User: The target is tRNA(adenine(34)) deaminase from Oceanospirillaceae, or possibly one domain of it: MDEYLSQGPASHCRDDIWARLCCQQALLALESGSYGVGAVIVDRSNELVCVAHNSVFSPGYQSGKHAEMEVLNILEQDFSHLKRHDLTLYVSLEPCLMCTGRILLSGIGQVRYLAKDKAGGFATHMHLLPPAWKNLASQLIVEHAKVDRFWSDLALTMVEEQSDQMRKKVVSAWQASVDERL

The starting nanobody is: QVQLQESGGGLVQAGGSLRLSCAASGRTSEIFLMGWFRQAPGKEREFVAAIYPVIDQTYDADSVKGRFAISRDNAKNTVYLQMNSLKPEDTAVYYCAATPRTARVTDPNKYDYWGQGTQVTVSS

In silico complex, binder last:
């Protein structure tokens, strides 16, 4: 597990320490059988607030348990005293449509992703939002994290190598639910 | 499973120093936050210090700020509590605790693993 993390360069880019934590969380998700995506929330003083990872299959199938959703749940449950707009969310993979919506409702000031998601990412497509959501989006800064390429490459590897297995697990979960209704 | 073993407790004169150690073993990948708590007879368990070892981010209770310092040796999966300028009111059983999650570091209910404790006695 930690062999990939130990190969990472010494911190030298602005966001490398947070990228390391995101990737650590992503590896924990993989080890538990879920998508390899991790998330980290950091405050205005550049200090850690909370971490989480994807747990869609840990246990069962829970479609909403993305890394961003889980870390925002922890923030809202245990750190409600913090000013949301001062916070930065780091995530190993560009947020999807669902998570982008949750982020916009959360009041987080910034999102920084390690790797773009060409197939499913939505956080770089805010112009496609309906008017009320675009108004929320005007309060959010979305950018690629400033990290060594090692972390971006690792983030992609953790998602791409298992994507077909995960798709099969989702389809199986859907078919079981449909069969129960019939 | 994670096991935590404290060491370094004992009897010390007021104004003296001690260093506590907490060695973690077992599934140490389940450790993200480590902390020290203490409990004097007849009192509630009290937060002392905590650390996120990977990033070396530390926290100290106000009652020990400036006197106690938490630190880590990640190669040994060990955290330390350096206790200086000890006072009789520091007399307690000191417990090491750990959790795989981020949490309010001062809340003992957020820690999943606990050591057996080590006695610190500060004499006048």
């Amino acid at each position: 597990m930690d062999e990939y993390l130990s190969q990472g360069p010494a911190s030298h880019c602005r966001d490398d320490i947070w990228a390391r934590l995101c990737c650590q969380q992503a590896l924990l998700a993989l080890e538990s059988g879920s998508y390899g995506v991790g998330a980290v929330i950091v405050d205005r003083s550049n200090e850690l607030v909370c971490v989480a990872h994807n747990s869609v299959f840990s246990p069962g199938y829970q479609s909403g348990k993305h890394a961003e959703m889980e870390v925002l749940n922890i923030l809202e449950q245990d750190f409600s005293h913090l000013k949301r707009h001062d916070l930065t969310l780091y995530v190993s993979l560009e947020p999807c449509l669902m998570c982008t919506g949750r982020i916009l409702l959360s009041g987080i000031g910034q999102v920084r992703y390690l790797a773009k998601d060409k197939a499913g990412g939505f956080a770089t497509h805010m112009h496609l939002l309906p008017p009320a959501w675009k108004n929320l989006a005007s309060q959010l800064i979305v950018e690629h994290a400033k990290v060594d390429r090692f972390w971006s490459d690792l983030a992609l590897t953790m998602v791409e190598e298992q994507s077909d297995q995960m798709r099969k697990k989702v389809v199986s979960a859907w078919q079981a639910s449909v069969d129960e209704r019939l | 499973q994670v096991q935590l073993q404290e060491s370094g407790g004992g009897l010390v004169q007021a104004g003296g120093s001690l260093r506590l150690s907490c060695a973690a073993s077992g599934r140490t990948s389940e450790i993200f936050l480590m902390g020290w708590f203490r409990q004097a007879p007849g009192k509630e368990r009290e937060f002392v210090a905590a650390i996120y070892p990977v990033i070396d981010q530390t926290y100290d209770a106000d009652s020990v700020k400036g006197r106690f310092a938490i630190s880590r040796d990640n190669a040994k999966n060990t955290v330390y509590l350096q206790m200086n300028s000890l006072k009789p009111e520091d007399t307690a059983v000191y417990y090491c605790a750990a959790t795989p999650r981020t949490a309010r570091v001062t809340d003992p209910n957020k820690y999943d693993y606990w050591g057996q404790g080590t006695q610190v006695t500060v004499s006048s």

Where do they meet?

Expert: All structures and outcomes here come from computation, and none has been measured. Residues are numbered sequentially along each chain, without an antibody scheme.

The site joins a helical surface of the target, with Ile17, Trp18 and Leu21, to a loop and strand running from Glu47 to Val51. The binder covers this largely hydrophobic patch with Phe32 in CDR1, Tyr52, Val54 and Ile55 in CDR2, and Thr102 in CDR3. Its Gln57 and Thr102 hydrogen-bond to the target backbone, while its Arg104 and Lys110 reach target His81 and Asp78, respectively.

User: What does T102I do?

Expert: This mutant scores far below the start. Binder Thr102 lies against target Leu48, Cys50 and Val51 and hydrogen-bonds to the Val51 backbone. With isoleucine, the nanobody cannot be placed reliably. A larger side chain with no hydroxyl probably fits poorly so close to the strand. The start remains the working design.

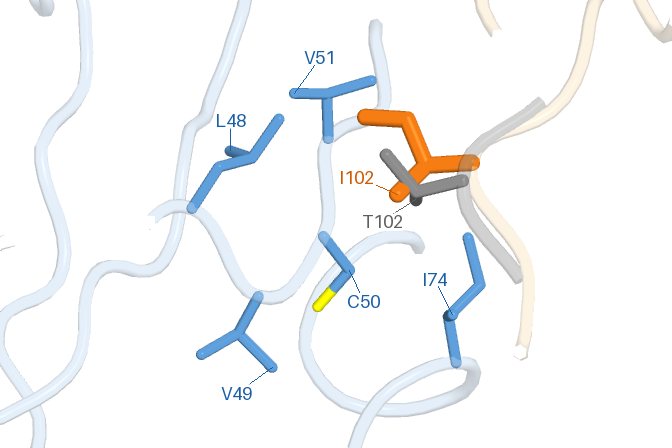
T102I is overlaid on the earlier pose near target Leu48, Cys50 and Val51, with the old side chain gray, the new one orange and target residues blue. Here and below, any dashes link polar atoms that lie close in one sampled model; the description keeps to bonds found in a majority of the models.

User: What about Q57E/Y59A?

Expert: Predicted affinity is much lower, and the pair is dropped. In CDR2, Gln57 rests against target Glu47 and Leu48 and hydrogen-bonds to the Leu48 backbone, while Tyr59 only grazes Leu48. The mutant has no dependable binding geometry. Glutamate loses the amide donor and may repel Glu47, but the two changes cannot be judged separately.

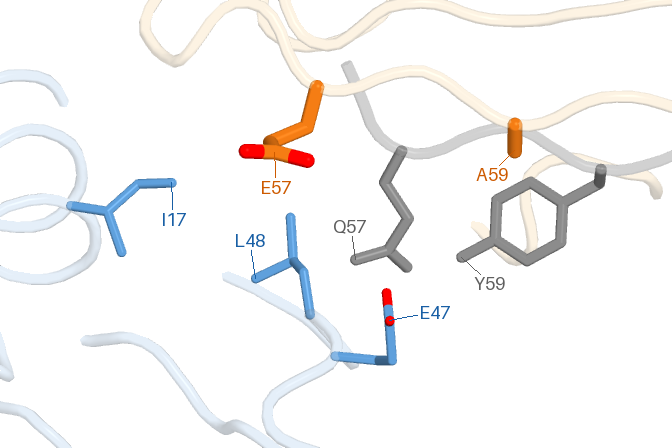
Q57E/Y59A is shown with target Ile17, Glu47 and Leu48.

User: And F32I/T102M?

Expert: It is predicted to weaken binding greatly, so neither change stays. Binder Phe32 contacts target Leu21, Leu48 and Val51, and Thr102 holds the strand; where their replacements would sit is uncertain. Methionine, like isoleucine at 102, adds bulk and removes the hydroxyl, though F32I could also contribute.

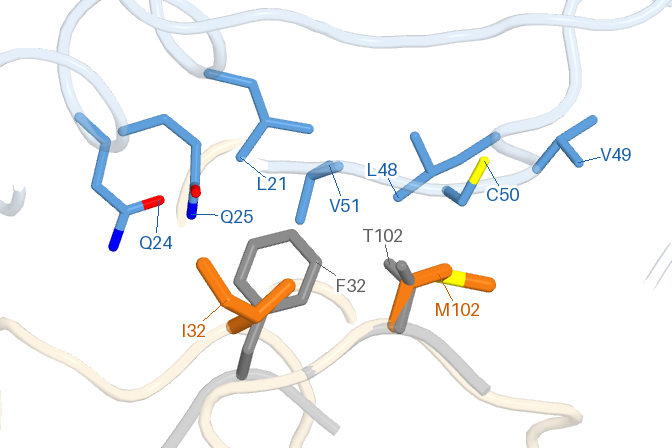
F32I/T102M appears beside target Leu21, Leu48, Cys50 and Val51.

User: How does Y52P fare?

Expert: It scores far below the working design and is discarded. Binder Tyr52 leans on target Leu48, and no trustworthy complex emerges with proline. Losing the ring may matter, as may proline's constraint on the CDR2 backbone.

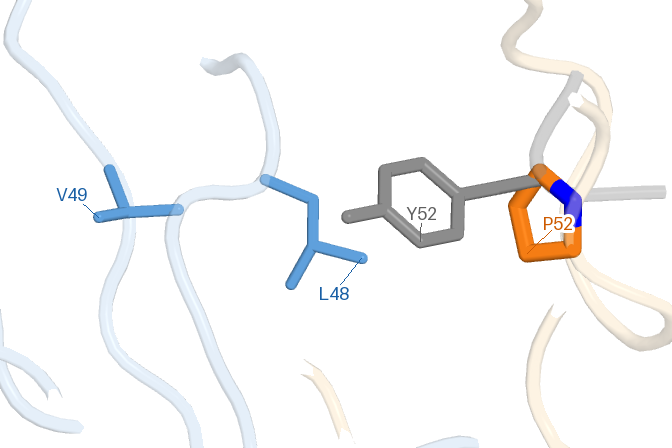
Y52P is drawn with target Leu48 and Val49.

User: What happens with F32L?

Expert: Predicted affinity is higher, and this becomes the working design. Where phenylalanine reaches target Leu21, Leu48 and Val51, leucine keeps only Val51. Binder Val54 gains contact with target Arg20, while binder Gln57 gives up its packing against Glu47 and Leu48 and its backbone hydrogen bond. Those contacts alone do not explain the gain; perhaps a smaller hydrophobic side chain lets the loops settle more comfortably.

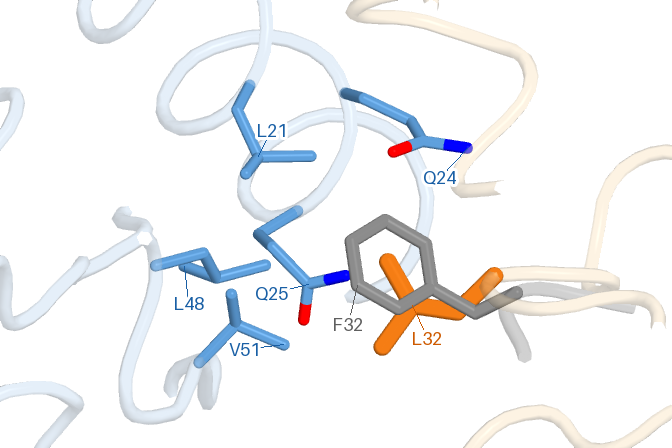
F32L is shown among target Leu21, Gln24, Leu48 and Val51.

User: What does I55V/Q57W do on that background?

Expert: The mutant scores far below it and is set aside. Binder Ile55 nestles among target Ile17, Trp18, Leu21 and Leu48, and Gln57 now hydrogen-bonds to target Glu47. The mutant's placement is unresolved. Valine may underfill the hydrophobic patch, or tryptophan may crowd the neighbouring loop, but neither change is isolated.

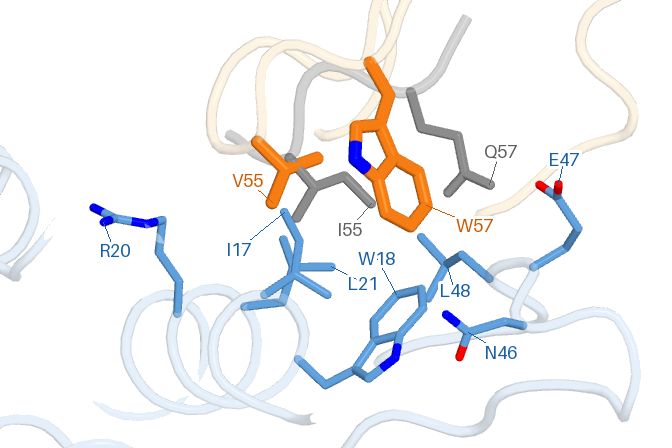
I55V/Q57W appears with target Ile17, Trp18, Leu21, Glu47 and Leu48.

User: And K110L?

Expert: Predicted affinity is about the same, so lysine stays. Its initial salt bridge to target Asp78 is already absent from the working design, and neither lysine nor leucine makes a lasting target contact. That charge pair appears dispensable.

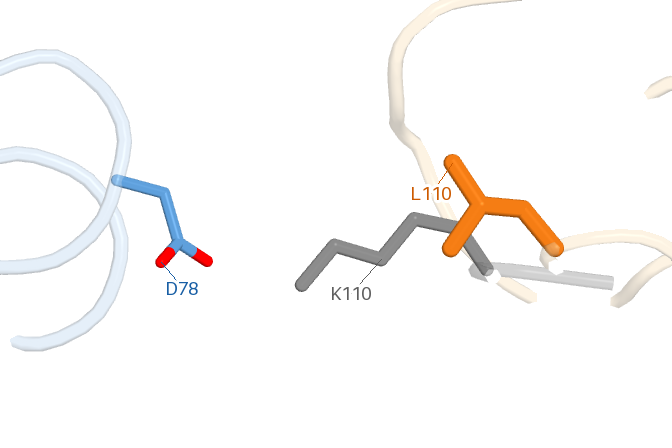
K110L is drawn with target Asp78.

User: What about Y59W?

Expert: This change is predicted to weaken binding and is not kept. Both tyrosine and tryptophan merely brush target Glu47, so the contacts offer no clear cause. The larger ring may be awkward at the rim of the interface.

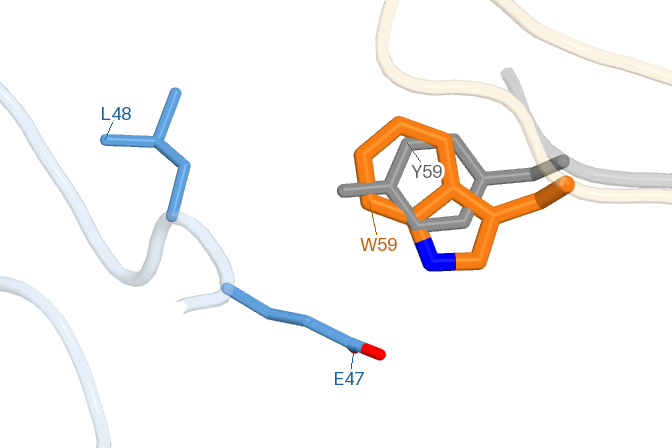
Y59W is shown near target Glu47 and Leu48.

User: How does Y59E compare?

Expert: It scores about level with the working design, which keeps Tyr59. The faint contact with target Glu47 disappears at no evident cost, suggesting that the ring contributes little.

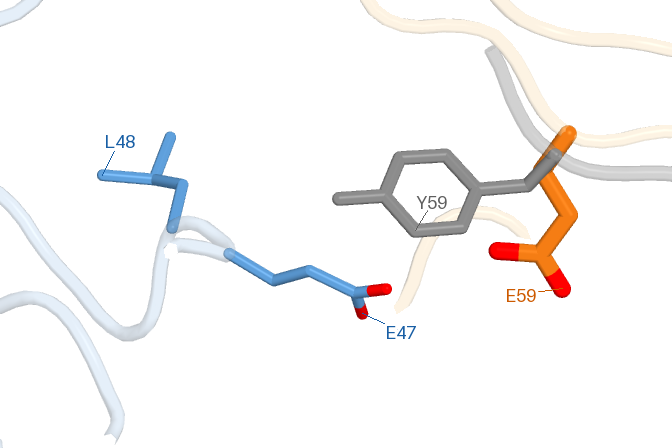
Y59E appears alongside target Glu47 and Leu48.

User: What does L32A do?

Expert: Predicted affinity is far lower, so Leu32 stays. Leucine sits against target Val51, whereas the alanine mutant finds no convincing orientation. Since leucine also outscores phenylalanine, this position seems to need a moderate amount of hydrophobic bulk, more than a methyl group supplies.

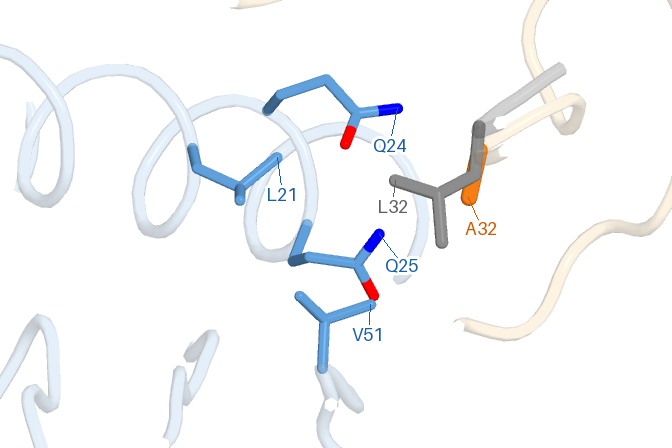
L32A is drawn among target Leu21, Gln24, Gln25 and Val51.

User: And S29T/Y59D?

Expert: Predicted binding is essentially unchanged, and neither change is carried forward. In CDR1, Ser29 contacts target Met1, while threonine instead skims Gln24. Binder Asp59 loses tyrosine's light touch on target Glu47, much as glutamate does.

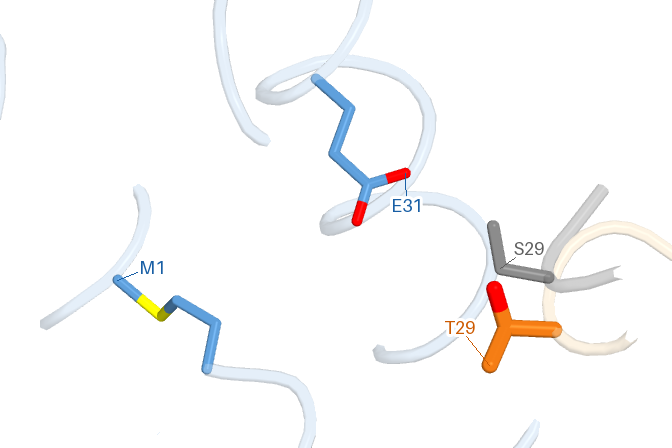
The S29T change is shown with target Met1 and Glu31.

User: What happens with S29F?

Expert: It scores far below the working design, so serine remains. Ser29 lies against target Met1, but the phenylalanine mutant's arrangement is too uncertain to assign contacts. With threonine tolerated in the previous pair, a plausible reading is that this spot suits small polar side chains and cannot accommodate a ring.

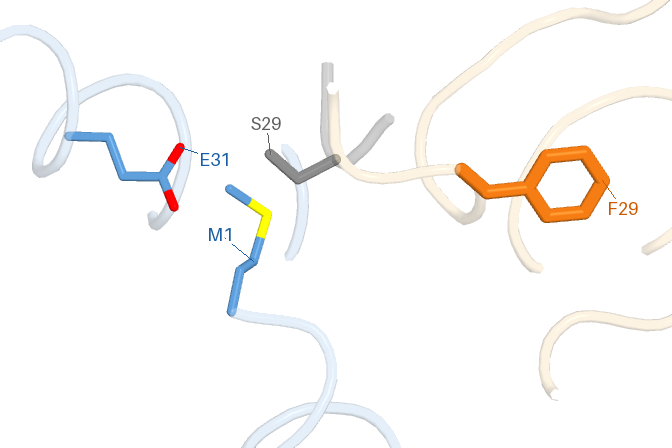
S29F is overlaid on the earlier pose with target Met1 and Glu31.

User: How about I55L?

Expert: Predicted affinity is lower, and Ile55 is retained. Both isomers contact target Ile17, Trp18, Leu21 and Leu48, so no lost partner accounts for the result. Isoleucine branches closer to the backbone, which may match the shape of this patch better.

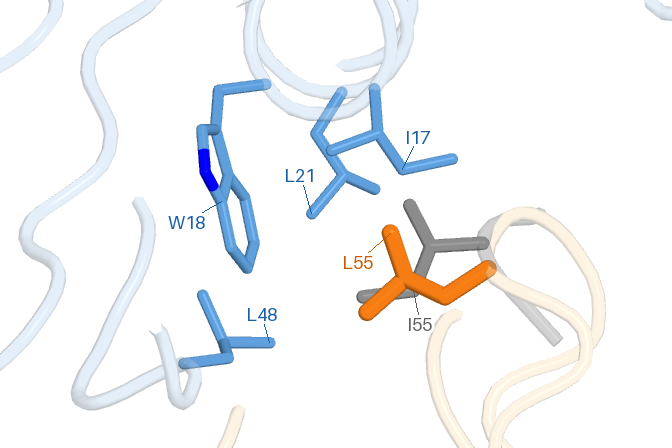
I55L appears among target Ile17, Trp18, Leu21 and Leu48.

User: What does T102S do?

Expert: It is predicted to strengthen binding and joins F32L in the working design. In the F32L background, Thr102 touches target Cys50 and Val51 without its original hydrogen bond. Serine keeps the Cys50 contact and restores the bond to the Val51 backbone. Binder Gln57 also gains hydrogen bonds to the backbone of target Asn46 and Leu48, and binder Arg104 regains its bond to His81. Removing a methyl while keeping the hydroxyl probably allows a closer fit to the strand, consistent with the poor showing of isoleucine here.

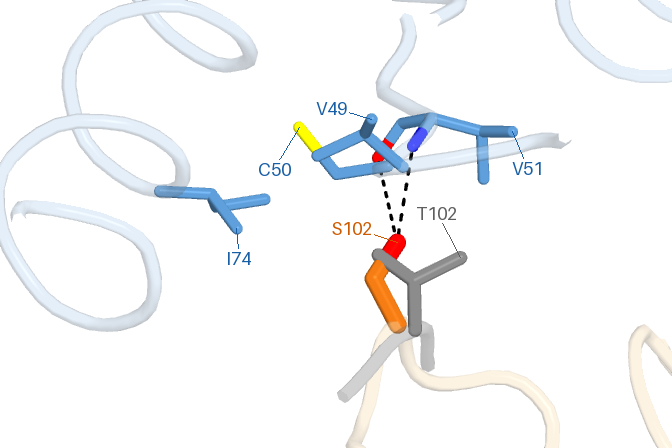
T102S is shown beside target Val49, Cys50, Val51 and Ile74.

User: And A103I/P108A?

Expert: This mutant scores above the working design, and both CDR3 changes are kept. Binder residue 103 makes only glancing contact with target Phe79 as either alanine or isoleucine, and residue 108 has no persistent target contact before or after. The contacts leave the gain unexplained. An effect on loop shape is possible, but neither change can be credited alone.

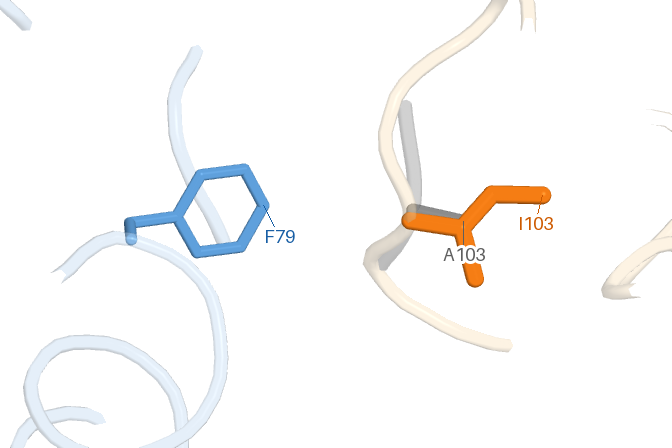
The A103I change is drawn with target Phe79.

User: Which design comes out best overall?

Expert: F32L/T102S/A103I/P108A, which scores far above the start and has a confidently predicted interface.

Its sequence is: QVQLQESGGGLVQAGGSLRLSCAASGRTSEILLMGWFRQAPGKEREFVAAIYPVIDQTYDADSVKGRFAISRDNAKNTVYLQMNSLKPEDTAVYYCAATPRSIRVTDANKYDYWGQGTQVTVSS

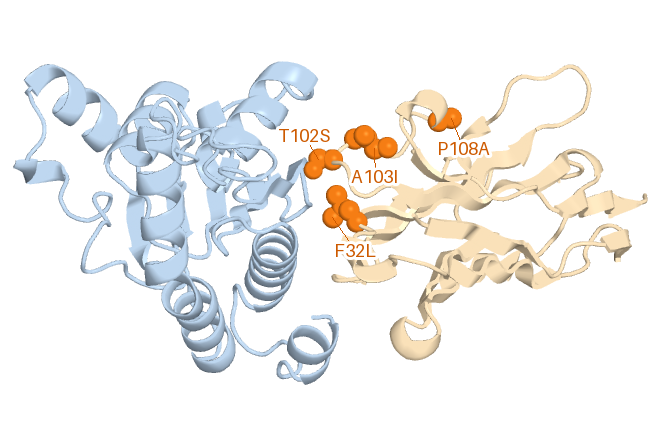
The whole final complex has the target in pale blue and the binder in pale orange, with side chains that differ from the start as orange spheres.

User: What does this target want from a binder?

Expert: The predictions favor a closely fitted hydrophobic centre bordered by hydrogen bonds. Binder Ile55 covers target Ile17, Trp18, Leu21 and Leu48, supported by Tyr52 against Leu48 and Val54 against Arg20 and Leu21. At binder position 32, a medium-sized leucine against target Val51 does best among the residues tried.

Along the target's loop and strand, they favor polar side chains that reach its backbone: a small serine at 102 for Val51, and glutamine at 57 for Asn46 and Leu48, although Gln57 is never changed alone. At the edges, the backbone of binder Ser29 hydrogen-bonds to target Gln24, and binder Arg104 to His81. The binder's Ile103 and Ala108 are favored as a pair, while position 110 tolerates leucine and position 59 an acidic residue.

The predictions argue against bulky side chains at 29 and 102, alanine at 32, proline at 52, tryptophan at 59, and even the conservative swap to leucine at 55.